Interviewer: The target is human lysosomal thioesterase PPT2: SYKPVIVVHGLFDSSYSFRHLLEYINETHPGTVVTVLDLFDGRESLRPLWEQVQGFREAVVPIMAKAPQGVHLICYSQGGLVCRALLSVMDDHNVDSFISLSSPQMGQYGDTDYLKWLFPTSMRSNLYRICYSPWGQEFSICNYWHDPHHDDLYLNASSFLALINGERDHPNATVWRKNFLRVGHLVLIGGPDDGVITPWQSSFFGFYDANETVLEMEEQLVYLRDSFGLKTLLARGAIVRCPMAGISHTAWHSNRTLYETCIEPWLS

The starting antibody Fv, numbered sequentially along each chain, is: VH: QVQLVQSGAEVKKPGSSVKVSCKASGGTFSNYAISWVRQAPGQGLEYLGYIIPEYGTANYNEKFKGRVTITADKSTSTAYMELSSLRSEDTAVYYCARGSKYFDWTPYYMDVWGQGTMVTVSS VL: DVVMTQSPLSLPVTLGQPASISCRSSQSLVHSDGNTYLYWFQQRPGQSPRRLIYKVSNRDSGVPDRFSGSGSGTDFTLKISRVEAEDVGVYYCMQGTRWPPTFGQGTKLEIK

Computed backbone of the complex, before any changes:
Amino acid sequence: SYKPVIVVHGLFDSSYSFRHLLEYINETHPGTVVTVLDLFDGRESLRPLWEQVQGFREAVVPIMAKAPQGVHLICYSQGGLVCRALLSVMDDHNVDSFISLSSPQMGQYGDTDYLKWLFPTSMRSNLYRICYSPWGQEFSICNYWHDPHHDDLYLNASSFLALINGERDHPNATVWRKNFLRVGHLVLIGGPDDGVITPWQSSFFGFYDANETVLEMEEQLVYLRDSFGLKTLLARGAIVRCPMAGISHTAWHSNRTLYETCIEPWLS
Amino acid sequence: QVQLVQSGAEVKKPGSSVKVSCKASGGTFSNYAISWVRQAPGQGLEYLGYIIPEYGTANYNEKFKGRVTITADKSTSTAYMELSSLRSEDTAVYYCARGSKYFDWTPYYMDVWGQGTMVTVSS
Amino acid sequence: DVVMTQSPLSLPVTLGQPASISCRSSQSLVHSDGNTYLYWFQQRPGQSPRRLIYKVSNRDSGVPDRFSGSGSGTDFTLKISRVEAEDVGVYYCMQGTRWPPTFGQGTKLEIK
């Protein structure tokens, strides 16, 4: 039988968005228990990411306890950051495949219609004024806002991303790294036509330097210092990169070709 | 410098399939996207799809979905495009083109092109 | 799909004179990363297409400086400051901002 699958949704999202993904899993892996966590839906997805991590932690414990052989995580968009933090804070998780579905793993710096809907008068060049304040950090989008032109503010103000990336000192950093390294595989999915995640390479732990040139995962300080285990995972052969063009942000969980190519092989 | 060399011309009957090859030499193959574009006689250019051989990821223009399959063999530095259920309007020159590395941006840069493969579909 | 419209479709030009080709898209080509993925290709008679310009205005290596690209949003132009005999062929614009990539109809440049 197949390991259970836990699905964690993104910003302004709900469990209904994954109906096609559920169909695909049922067709290729019949009998798989799939749980789409119905927490922090819609507007509640703006709550601080640490609150979301705590709530999702409470929800996954009984599922993991019932499956001692392990589980898989499929985590979409903002949900991929929730999941990565979850893997860091749980010393008893039994996750085999962590499938990150177009998630802003190194942060977000994009001027999109979706973002303008959230903050109607803002632009990517000025959002740091909101996000790098104590008030701004109470909103999830600001927890992973990463302005490459105000890196000092990011490093000092980020209550979430700079911490889980090991970019700012934290007493739990060593334990978080150890916990994260217990994952069997890290499957990174994303592509250039996403239209929301900016740069799209954030889904592969790439990000802008100060000149807005995208540096790959292997060029990032957090990788080179192995701050949370990326270098160790890559050396073990545990990181799978699955880039696919031609998929918009809302289509990652409803594209059969993407599922068959990038997700299906990892649902053992 | 990188060169893309394609297989020779083909004449096919309606309802059959064609598989065109595109071999890269003189440079890196697997970490670059390979795109396929066609041109009917006297007509403009039409994008079919791409593959990134390193990751085996491919996607197709919806117009051709279900009829086109793009594959690659990293060991021979060769990409393939197969078009099935051929019709007379599929008569065209088929080109492969190399894009950028996947993390520079898109498979659509198409900076190096093959010589083209004429496929003629006639009853 | 994004529709790319070129004008003129036929462009007879006297040697040494300037030429200008227009390309208009049905949607903005500005990507969420701030770049505009608009390309120009040249296809000489009997040859494969050759990329001339990438991202609106950047010339490829080996492309003469008499070729220049400009524009923004939905309106783009390829200019040839002094047409030479070797410039005969068909010119295509292409957008790569939105899946799938799409081409203009082509502009056939001929010497009068």
């Amino acid at each position: 039988s197949y390991k259970p699958v836990i699905v964690v949704h993104g910003l302004f999202d709900s469990s209904y968005s994954f109906r096609h993904l559920l169909e695909y899993i049922n067709e290729t892996h019949p009998g798989t228990v799939v749980t789409v966590l119905d927490l922090f839906d819609g507007r509640e997805s703006l709550r601080p990411l640490w609150e979301q991590v705590q709530g999702f932690r409470e929800a996954v414990v009984p599922i993991m306890a019932k499956a001692p052989q392990g589980v898989h995580l499929i985590c979409y968009s903002q949900g991929g950051l929730v999941c990565r933090a979850l893997l860091s804070v749980m010393d008893d998780h039994n996750v085999d495949s962590f499938i990150s579905l177009s998630s802003p793993q190194m942060g977000q710096y994009g001027d999109t219609d979706y973002l303008k809907w959230l903050f109607p008068t803002s632009m990517r060049s000025n959002l740091y004024r909101i996000c790098y304040s104590p008030w701004g950090q109470e909103f999830s989008i600001c927890n992973y806002w990463h302005d490459p032109h105000h890196d000092d503010l990011y490093l000092n103000a980020s209550s979430f991303l700079a911490l889980i990336n090991g970019e700012r000192d934290h007493p739990n950093a060593t334990v978080w790294r150890k916990n994260f390294l217990r994952v069997g595989h890290l499957v990174l999915i994303g592509g250039p036509d996403d239209g929301v995640i900016t740069p799209w390479q954030s889904s592969f732990f790439g990000f802008y330097d100060a000149n807005e040139t995208v540096l790959e995962m292997e060029e990032q300080l957090v990788y080179l210092r192995d701050s949370f285990g990326l270098k160790t995972l890559l050396a073990r052969g545990a990181i799978v990169r699955c880039p696919m063009a031609g998929i918009s942000h809302t289509a990652w969980h409803s594209n059969r070709t993407l599922y068959e190519t990038c997700i299906e092989p990892w649902l053992s | 410098q990188v060169q893309l060399v394609q297989s020779g011309a083909e004449v096919k009957k309606p309802g059959s399939s064609v598989k065109v090859s595109c071999k890269a030499s003189g440079g890196t193959f697997s970490n670059y996207a390979i795109s396929w574009v066609r041109q009917a006689p006297g007509q403009g250019l039409e994008y079919l799809g791409y593959i990134i051989p390193e990751y085996g990821t491919a996607n197709y223009n919806e117009k051709f979905k279900g009829r086109v399959t793009i594959t690659a063999d990293k060991s021979t530095s060769t990409a393939y495009m197969e078009l099935s259920s051929l019709r007379s309007e599929d008569t065209a020159v088929y080109y492969c083109a190399r894009g950028s590395k996947y993390f520079d941006w898109t498979p659509y840069y198409m900076d190096v092109w093959g010589q083209g493969t004429m496929v003629t579909v006639s009853s | 799909d994004v529709v790319m419209t070129q004008s003129p479709l036929s462009l007879p030009v006297t040697l040494g004179q300037p030429a200008s080709i227009s390309c208009r898209s049905s949607q903005s080509l500005v990507h969420s990363d701030g770049n505009t993925y608009l390309y120009w290709f040249q296809q000489r008679p009997g040859q494969s297409p050759r990329r001339l310009i990438y991202k609106v205005s950047n010339r490829d290596s080996g492309v003469p400086d008499r070729f220049s690209g400009s524009g923004s949003g939905t309106d783009f132009t390829l200019k040839i400051s002094r047409v030479e005999a070797e410039d005969v062929g068909v010119y295509y614009c292409m957008q790569g901002t939105r899946w799938p990539p799409t081409f203009g109809q082509g502009t056939k440049l001929e010497i009068k």

Designer: All structures and binding effects discussed here are computed predictions rather than measurements.

Interviewer: The first mutant combines L:D33V and L:W99T, with L: marking the light chain, H: the heavy chain, and target residues unprefixed. What happens?

Designer: L:D33 in CDR-L1 grazes R124, T198 and Y208, while L:W99 in CDR-L3 rests against D193 and G246. The mutant is predicted to bind far worse than the starting design, our incumbent. No reliable pose emerges. Losing the broad indole surface may be costly, but the two mutations cannot be separated.

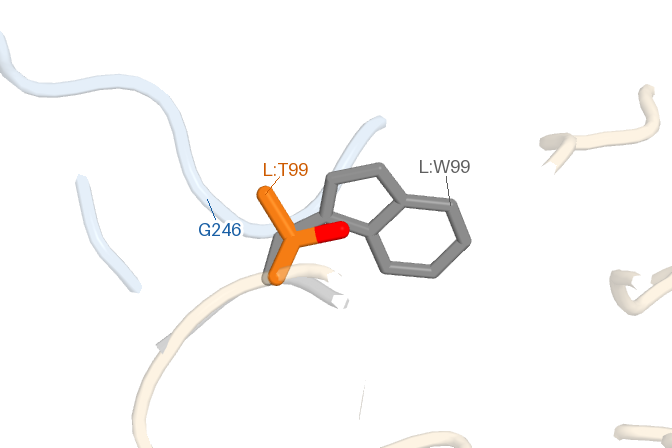
L:W99T near G246, with the old binder overlaid on the new pose, the old side chain gray, the new one orange and the target blue. Here and below, any dashes link polar atoms that lie close in one sampled model; a bond that most other predictions lack is treated as absent in the text.

Interviewer: What about H:E54D with L:R98Y?

Designer: Neither original residue, in CDR-H2 and CDR-L3 respectively, touches the target consistently. Predicted binding is far worse. The antibody cannot be placed with confidence, and the contacts offer no explanation.

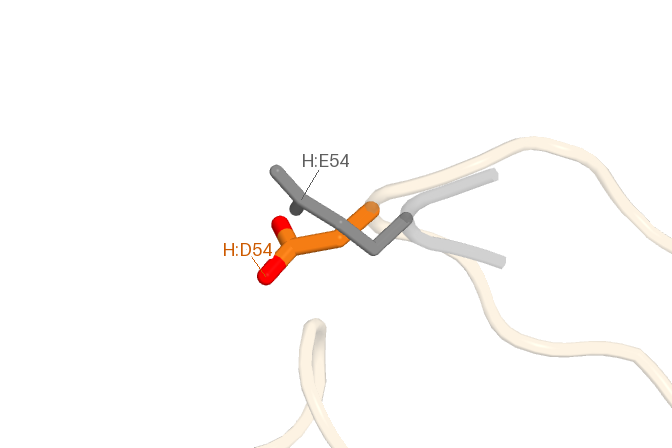
H:E54D, with no target residue near enough to show.

Interviewer: And L:R98Y with H:E54I and H:F103Y?

Designer: Only H:F103, in CDR-H3, has steady contacts: it lies against E216, and its backbone hydrogen-bonds to Q201. This mutant is also predicted to bind far worse, with no dependable pose. The added hydroxyl at H:103 might suit that site poorly, though any of the mutations could contribute.

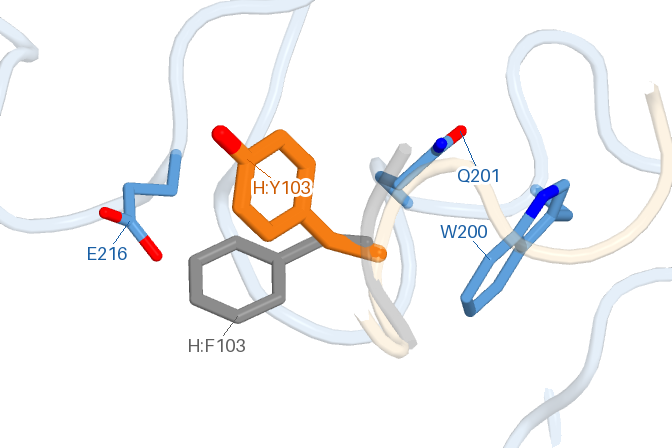
H:F103Y beside W200, Q201 and E216.

Interviewer: What does L:R98Y do alone?

Designer: The arginine has no lasting target contact, and replacing it is predicted to make binding worse. The tyrosine only brushes D193. Removing a positive charge near that aspartate may weaken a longer-range attraction.

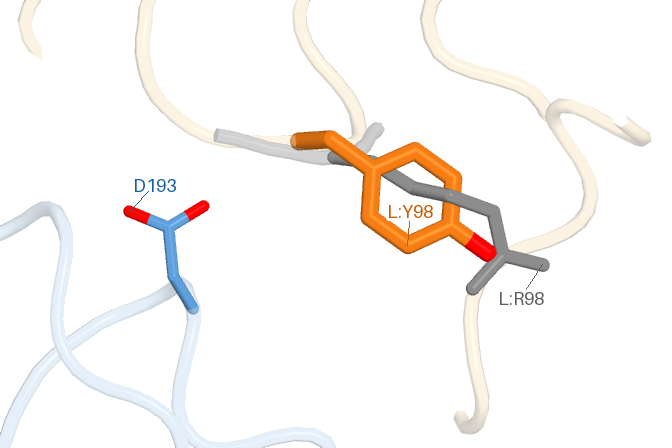
L:R98Y near D193.

Interviewer: Suppose H:N31R and H:E54I accompany L:R98Y?

Designer: H:N31 in CDR-H1, like the other two, lacks a steady partner. The combination is predicted to bind far worse, so the starting design remains the incumbent. The pose is too uncertain to suggest why.

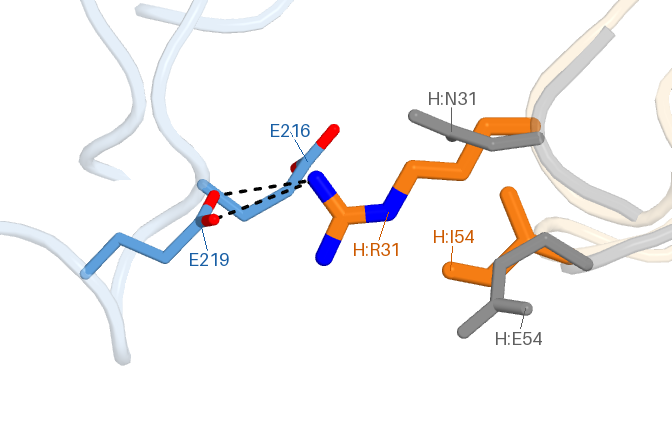
H:N31R and H:E54I with E216 and E219, the old binder overlaid on the new pose.

Interviewer: How do H:Y102W, H:W105S, L:S32T and L:R98Y fare together?

Designer: In CDR-H3, H:Y102 leans on P243 and H:W105 skims P192 and W200. L:S32 hydrogen-bonds to T198, and L:R98 has no regular partner. This mutant is predicted to bind better and becomes the incumbent.

H:W102 keeps P243 and also reaches W200, F204 and R241. H:S105 and L:Y98 make only glancing contacts, L:T32 retains the T198 bond, and L:H31 loses its bond to the P192 backbone. The larger indole covering an aromatic patch is a plausible source of the gain, though it is not isolated.

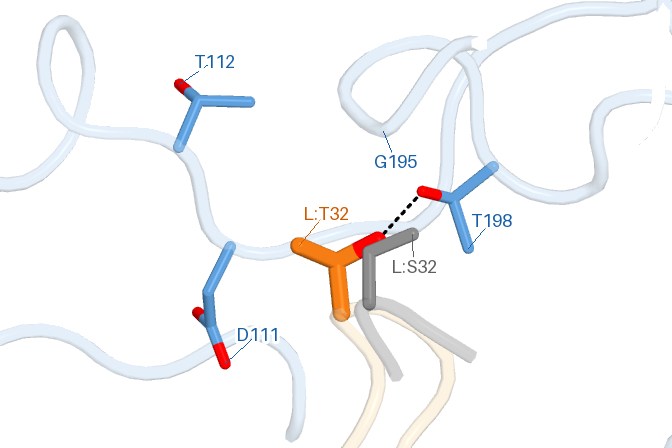
L:S32T among D111, T112, G195 and T198.

Interviewer: From there, what about H:D104G with the reversion L:T32S?

Designer: H:D104 lightly touches W200 and Q201, and L:T32 bonds to T198. The pair is predicted to bind far worse. The glycine has no steady contact, and the serine only grazes G195 and T198. Glycine may loosen CDR-H3, making its neighbouring aromatics harder to position.

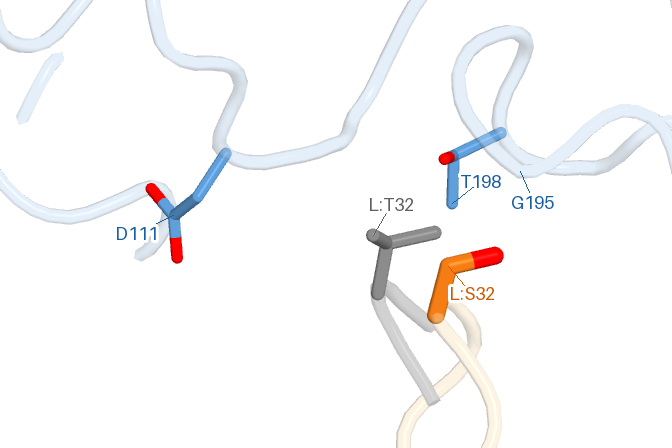
L:T32S beside D111, G195 and T198.

Interviewer: And H:F103Y with L:T32S?

Designer: H:F103 now nestles against Q201, V214, L215 and E216, while L:T32 holds T198. Binding is predicted to be worse. The tyrosine keeps the backbone bond to Q201 but packs only against E216. The serine settles on G195, and L:H31 regains its P192 bond. The hydroxyl may keep the ring from seating fully, although the lost T198 bond could also matter.

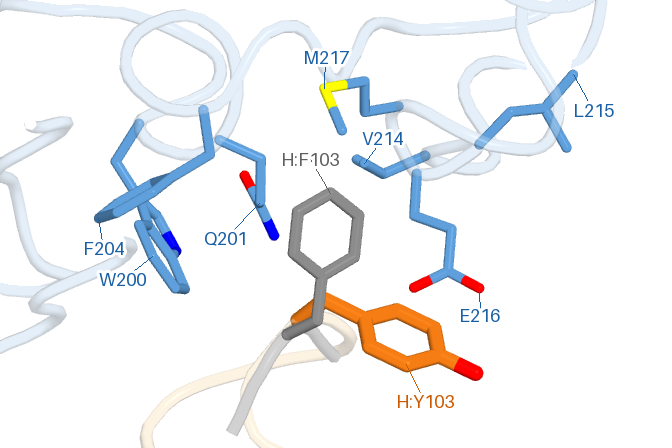
H:F103Y amid W200, Q201, F204, V214, L215 and E216.

Interviewer: What comes of H:G56Y plus L:D33W?

Designer: H:G56 in CDR-H2 just reaches T261, and the L:D33 backbone hydrogen-bonds to R124. This mutant is predicted to bind far worse and has no trustworthy pose. Either bulky ring might crowd the interface, or CDR-H2 might need a small residue to keep its shape.

Interviewer: How about H:T106L with L:T32S?

Designer: H:T106 in CDR-H3 has no stable contact in the incumbent, and L:T32 bonds to T198. Predicted binding is about the same, so neither mutation is kept. The leucine meets P192, and the serine bonds to the G195 backbone. Those gains may be offset by losing the T198 bond, the L:D33 bond to R124 and H:T57's packing against M244.

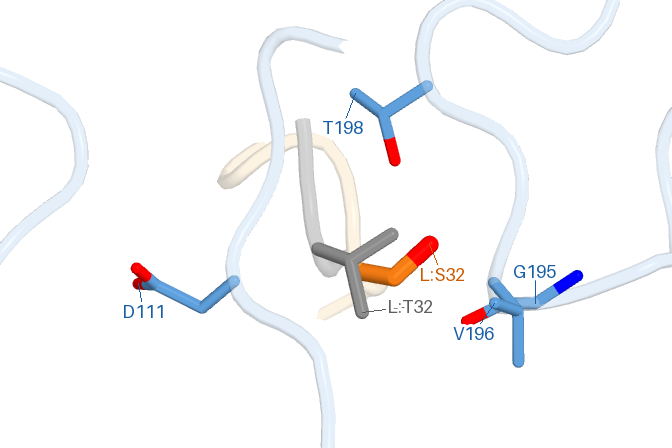
L:T32S near D111, G195, V196 and T198.

Interviewer: And H:E54D with L:T32S?

Designer: H:E54 has no steady partner, while L:T32 has its T198 bond. The mutant is predicted to bind much like the incumbent, which stays. The aspartate remains unengaged and the serine rests on G195. Bonds form from H:S105 to W200 and from L:H31 to P192, while H:T57 loses packing and L:D33 its R124 bond, apparently an even trade.

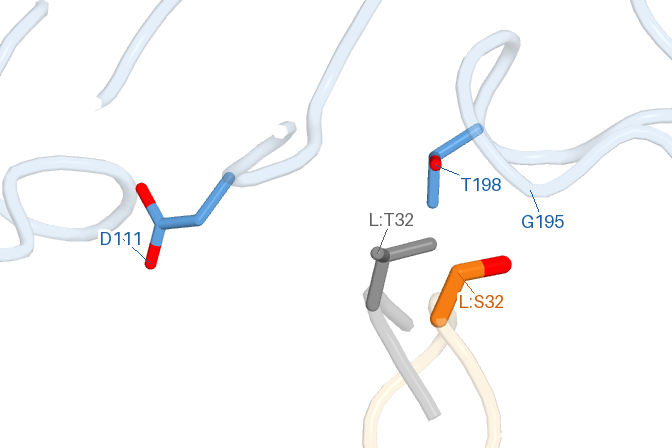
L:T32S with D111, G195 and T198.

Interviewer: What if L:T32S is paired with H:N59S?

Designer: H:N59 in CDR-H2 hydrogen-bonds to the A245 backbone, and L:T32 to T198. Predicted to bind slightly better, this becomes the incumbent. H:S59 keeps the bond and also packs against A245, while L:S32 merely brushes R124. The L:W99 backbone gains a bond to D193, but H:Y50 and L:D33 lose theirs to A245 and R124. The shorter side chain at H:59 may allow a closer approach, though so many shifts obscure the cause.

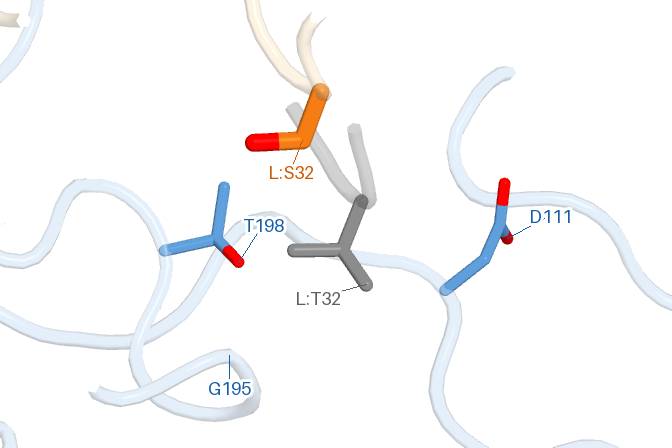
L:T32S alongside D111, G195 and T198.

Interviewer: What about H:S59H on its own?

Designer: The serine sits against A245 and bonds to its backbone. The prediction is that histidine probably binds worse, so serine stays. Histidine retains the bond and touches M244 and G246, and H:Y50 recovers its A245 bond, but L:W99 loses its hold on D193. The ring may nudge CDR-L3 away from that aspartate.

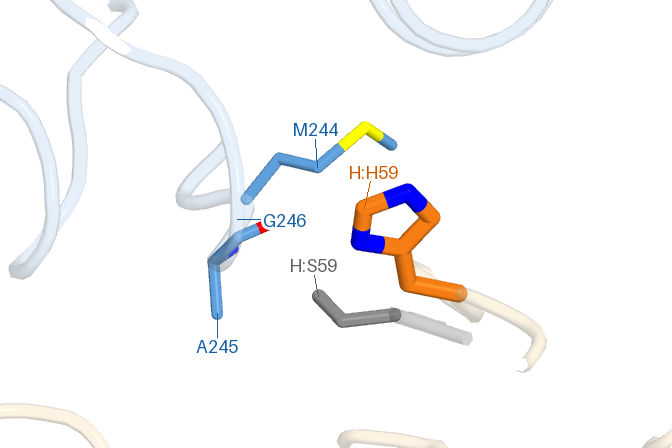
H:S59H beside M244, A245 and G246.

Interviewer: How does a mutant with H:A33Y, H:S59N, L:H31R and L:P101R compare?

Designer: H:S59 engages A245, whereas H:A33 in CDR-H1, L:H31 in CDR-L1 and L:P101 in CDR-L3 have no steady contacts. It is predicted to bind far better, and all four mutations carry forward.

L:R101 forms a salt bridge with D193, and L:R31 bonds to the P192 backbone. H:Y33 packs against A245, whose backbone still bonds to H:N59. H:Y108 and L:W99 give up their hydrogen bonds to D193. Long, positive side chains plausibly suit this acidic loop, and the tyrosine may fill empty space, but the gain belongs to the set.

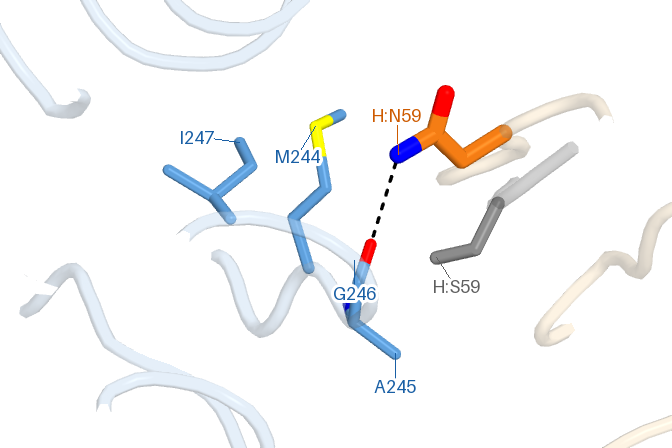
H:S59N near M244, A245, G246 and I247.

Interviewer: What happens with H:S105H and the reversion L:R101P?

Designer: H:S105 skims Q201 and V214, and L:R101 pairs with D193. The mutant is predicted to bind slightly worse. Histidine only grazes Q201, and proline makes no steady contact. H:Y108 returns to D193, perhaps cushioning the loss, which suggests the salt bridge is only part of the preceding gain.

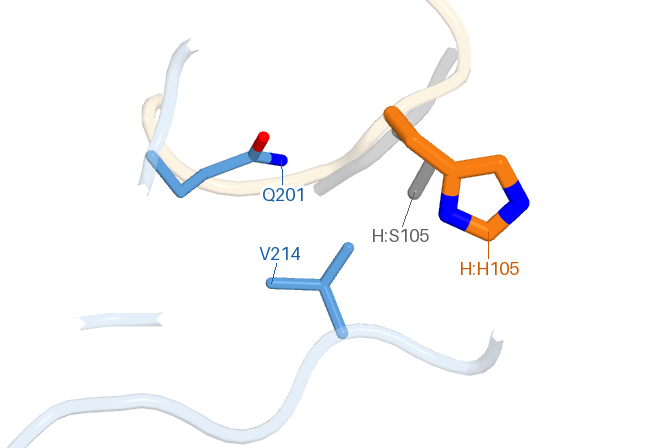
H:S105H with Q201 and V214.

Interviewer: And L:S32T alone?

Designer: L:S32 now lies against G110 and T198, hydrogen-bonds to T198 and shares a backbone-to-backbone bond with D111. Predicted binding is essentially unchanged, and serine stays. Threonine preserves those contacts and adds packing against D111 and T112. Both residues offer a hydroxyl, and the extra methyl seems to be accommodated without benefit.

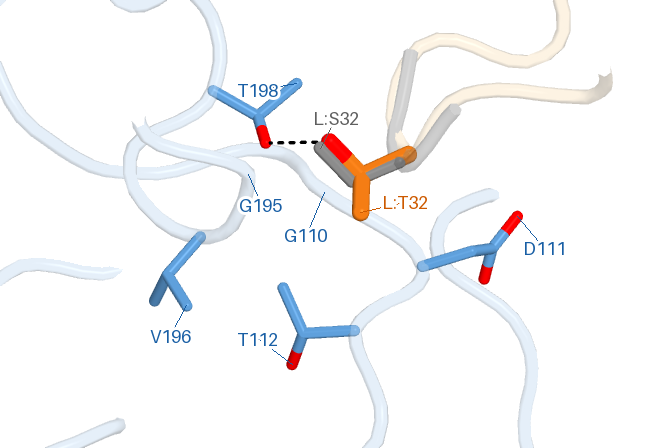
L:S32T among G110, D111, T112 and T198.

Interviewer: What do H:Y50I and H:G56S do?

Designer: In CDR-H2, H:Y50 packs against A245 and bonds to its backbone, while H:G56 has no consistent contact. The pair is predicted to bind better and becomes the incumbent. Isoleucine keeps the packing without the bond, and serine brushes T261. H:N59 gains M244 and a bond to the G246 backbone, H:Y33 moves from A245 to P192, and H:F103 lets go of V214 and L215. A smaller residue at H:50 may let the loop settle closer, though the serine could contribute too.

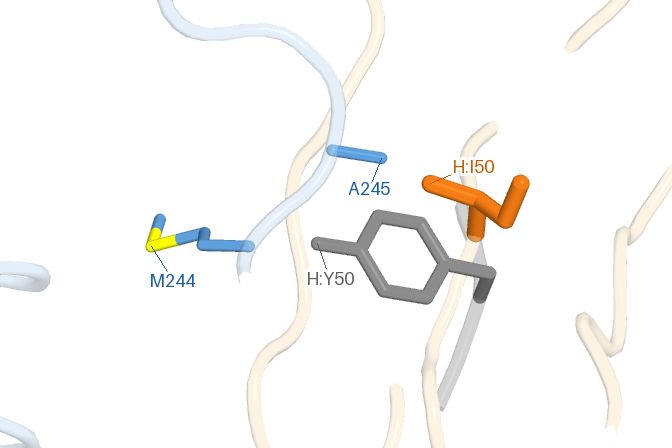
H:Y50I beside M244 and A245.

Interviewer: How about H:Y33M?

Designer: The tyrosine rests on P192. Methionine is predicted to bind about equally well and is not adopted. It touches P192 only lightly, while H:N59 loses M244 and H:W102 loses R241. An aromatic ring appears dispensable here.

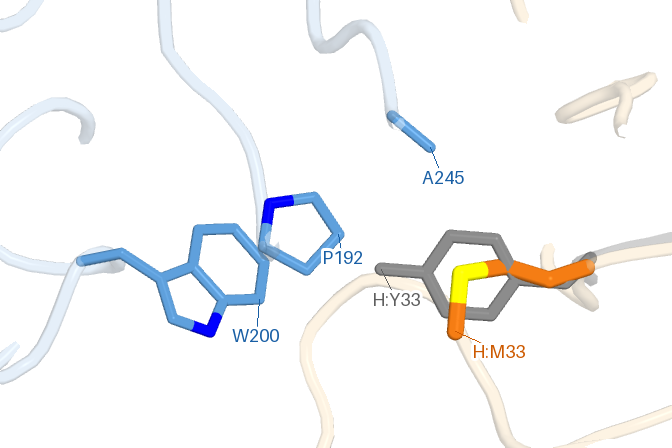
H:Y33M near P192, W200 and A245.

Interviewer: And L:S32Y with L:D33Y?

Designer: L:S32 engages G110, D111 and T198, and the L:D33 backbone bonds to R124. There is little change in predicted binding, so the incumbent stands. L:Y32 bonds to D113, while L:Y33 packs against G110, D111 and R124, bonding to D111 and the R124 backbone. However, L:R31 loses its P192 bond and the salt bridge it has with D193 in the incumbent, which may cancel the gains.

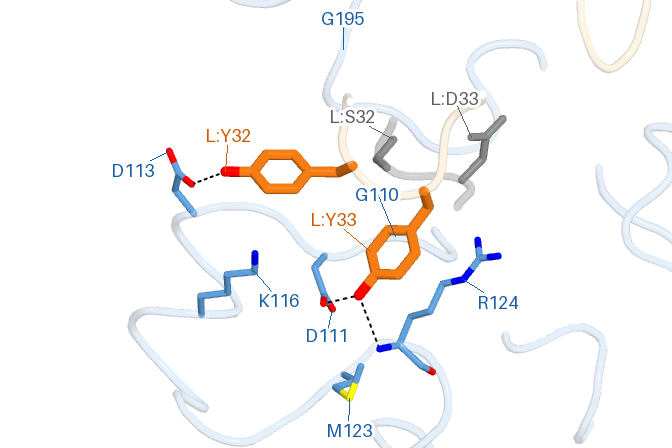
L:S32Y and L:D33Y with G110, D111, D113 and R124.

Interviewer: Which design comes out best overall?

Designer: The one carrying H:A33Y, H:Y50I, H:G56S, H:Y102W, H:W105S, L:H31R, L:R98Y and L:P101R, which is predicted to bind far better than the start: VH: QVQLVQSGAEVKKPGSSVKVSCKASGGTFSNYYISWVRQAPGQGLEYLGIIIPEYSTANYNEKFKGRVTITADKSTSTAYMELSSLRSEDTAVYYCARGSKWFDSTPYYMDVWGQGTMVTVSS VL: DVVMTQSPLSLPVTLGQPASISCRSSQSLVRSDGNTYLYWFQQRPGQSPRRLIYKVSNRDSGVPDRFSGSGSGTDFTLKISRVEAEDVGVYYCMQGTYWPRTFGQGTKLEIK

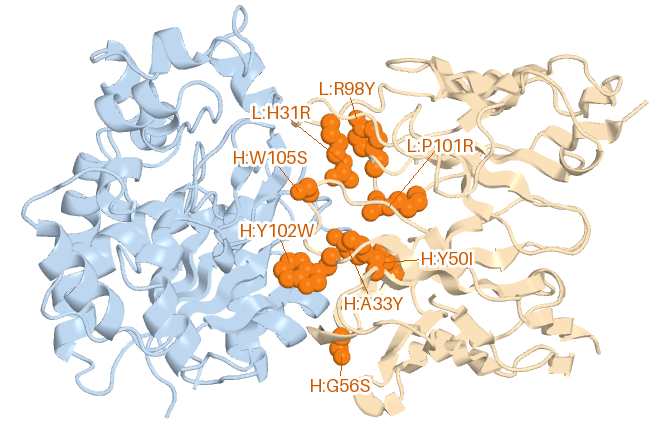
The final complex, with the target pale blue, the binder pale orange and side chains that differ from the start as orange spheres.

Interviewer: What does PPT2 want from a binder?

Designer: The predictions favor a large aromatic at H:102 against W200, F204, R241 and P243, with phenylalanine at H:103 beside E216 and backbone bonds from CDR-H3 to Q201. They favor arginines at L:31 and L:101 around P192 and D193, and keeping tryptophan at L:99 against G246.

Along R241 to G246, the preferred CDR-H2 combines packing from H:I50, H:I52 and H:Y55 with compact polar residues at H:57 and H:59 that bond to the target's backbone. Serine or threonine serves at L:32, and tyrosine or methionine at H:33.

The predictions argue against glycine at H:104, tyrosine at H:103 or H:56, threonine at L:99 and probably histidine at H:59. Valine and tryptophan at L:33 accompany large predicted losses, although tyrosine is tolerated there beside L:Y32. L:R98Y is unfavorable alone, despite surviving in the best design. Most of these preferences come from combined mutations, so they are firmer for the combinations than for any single residue.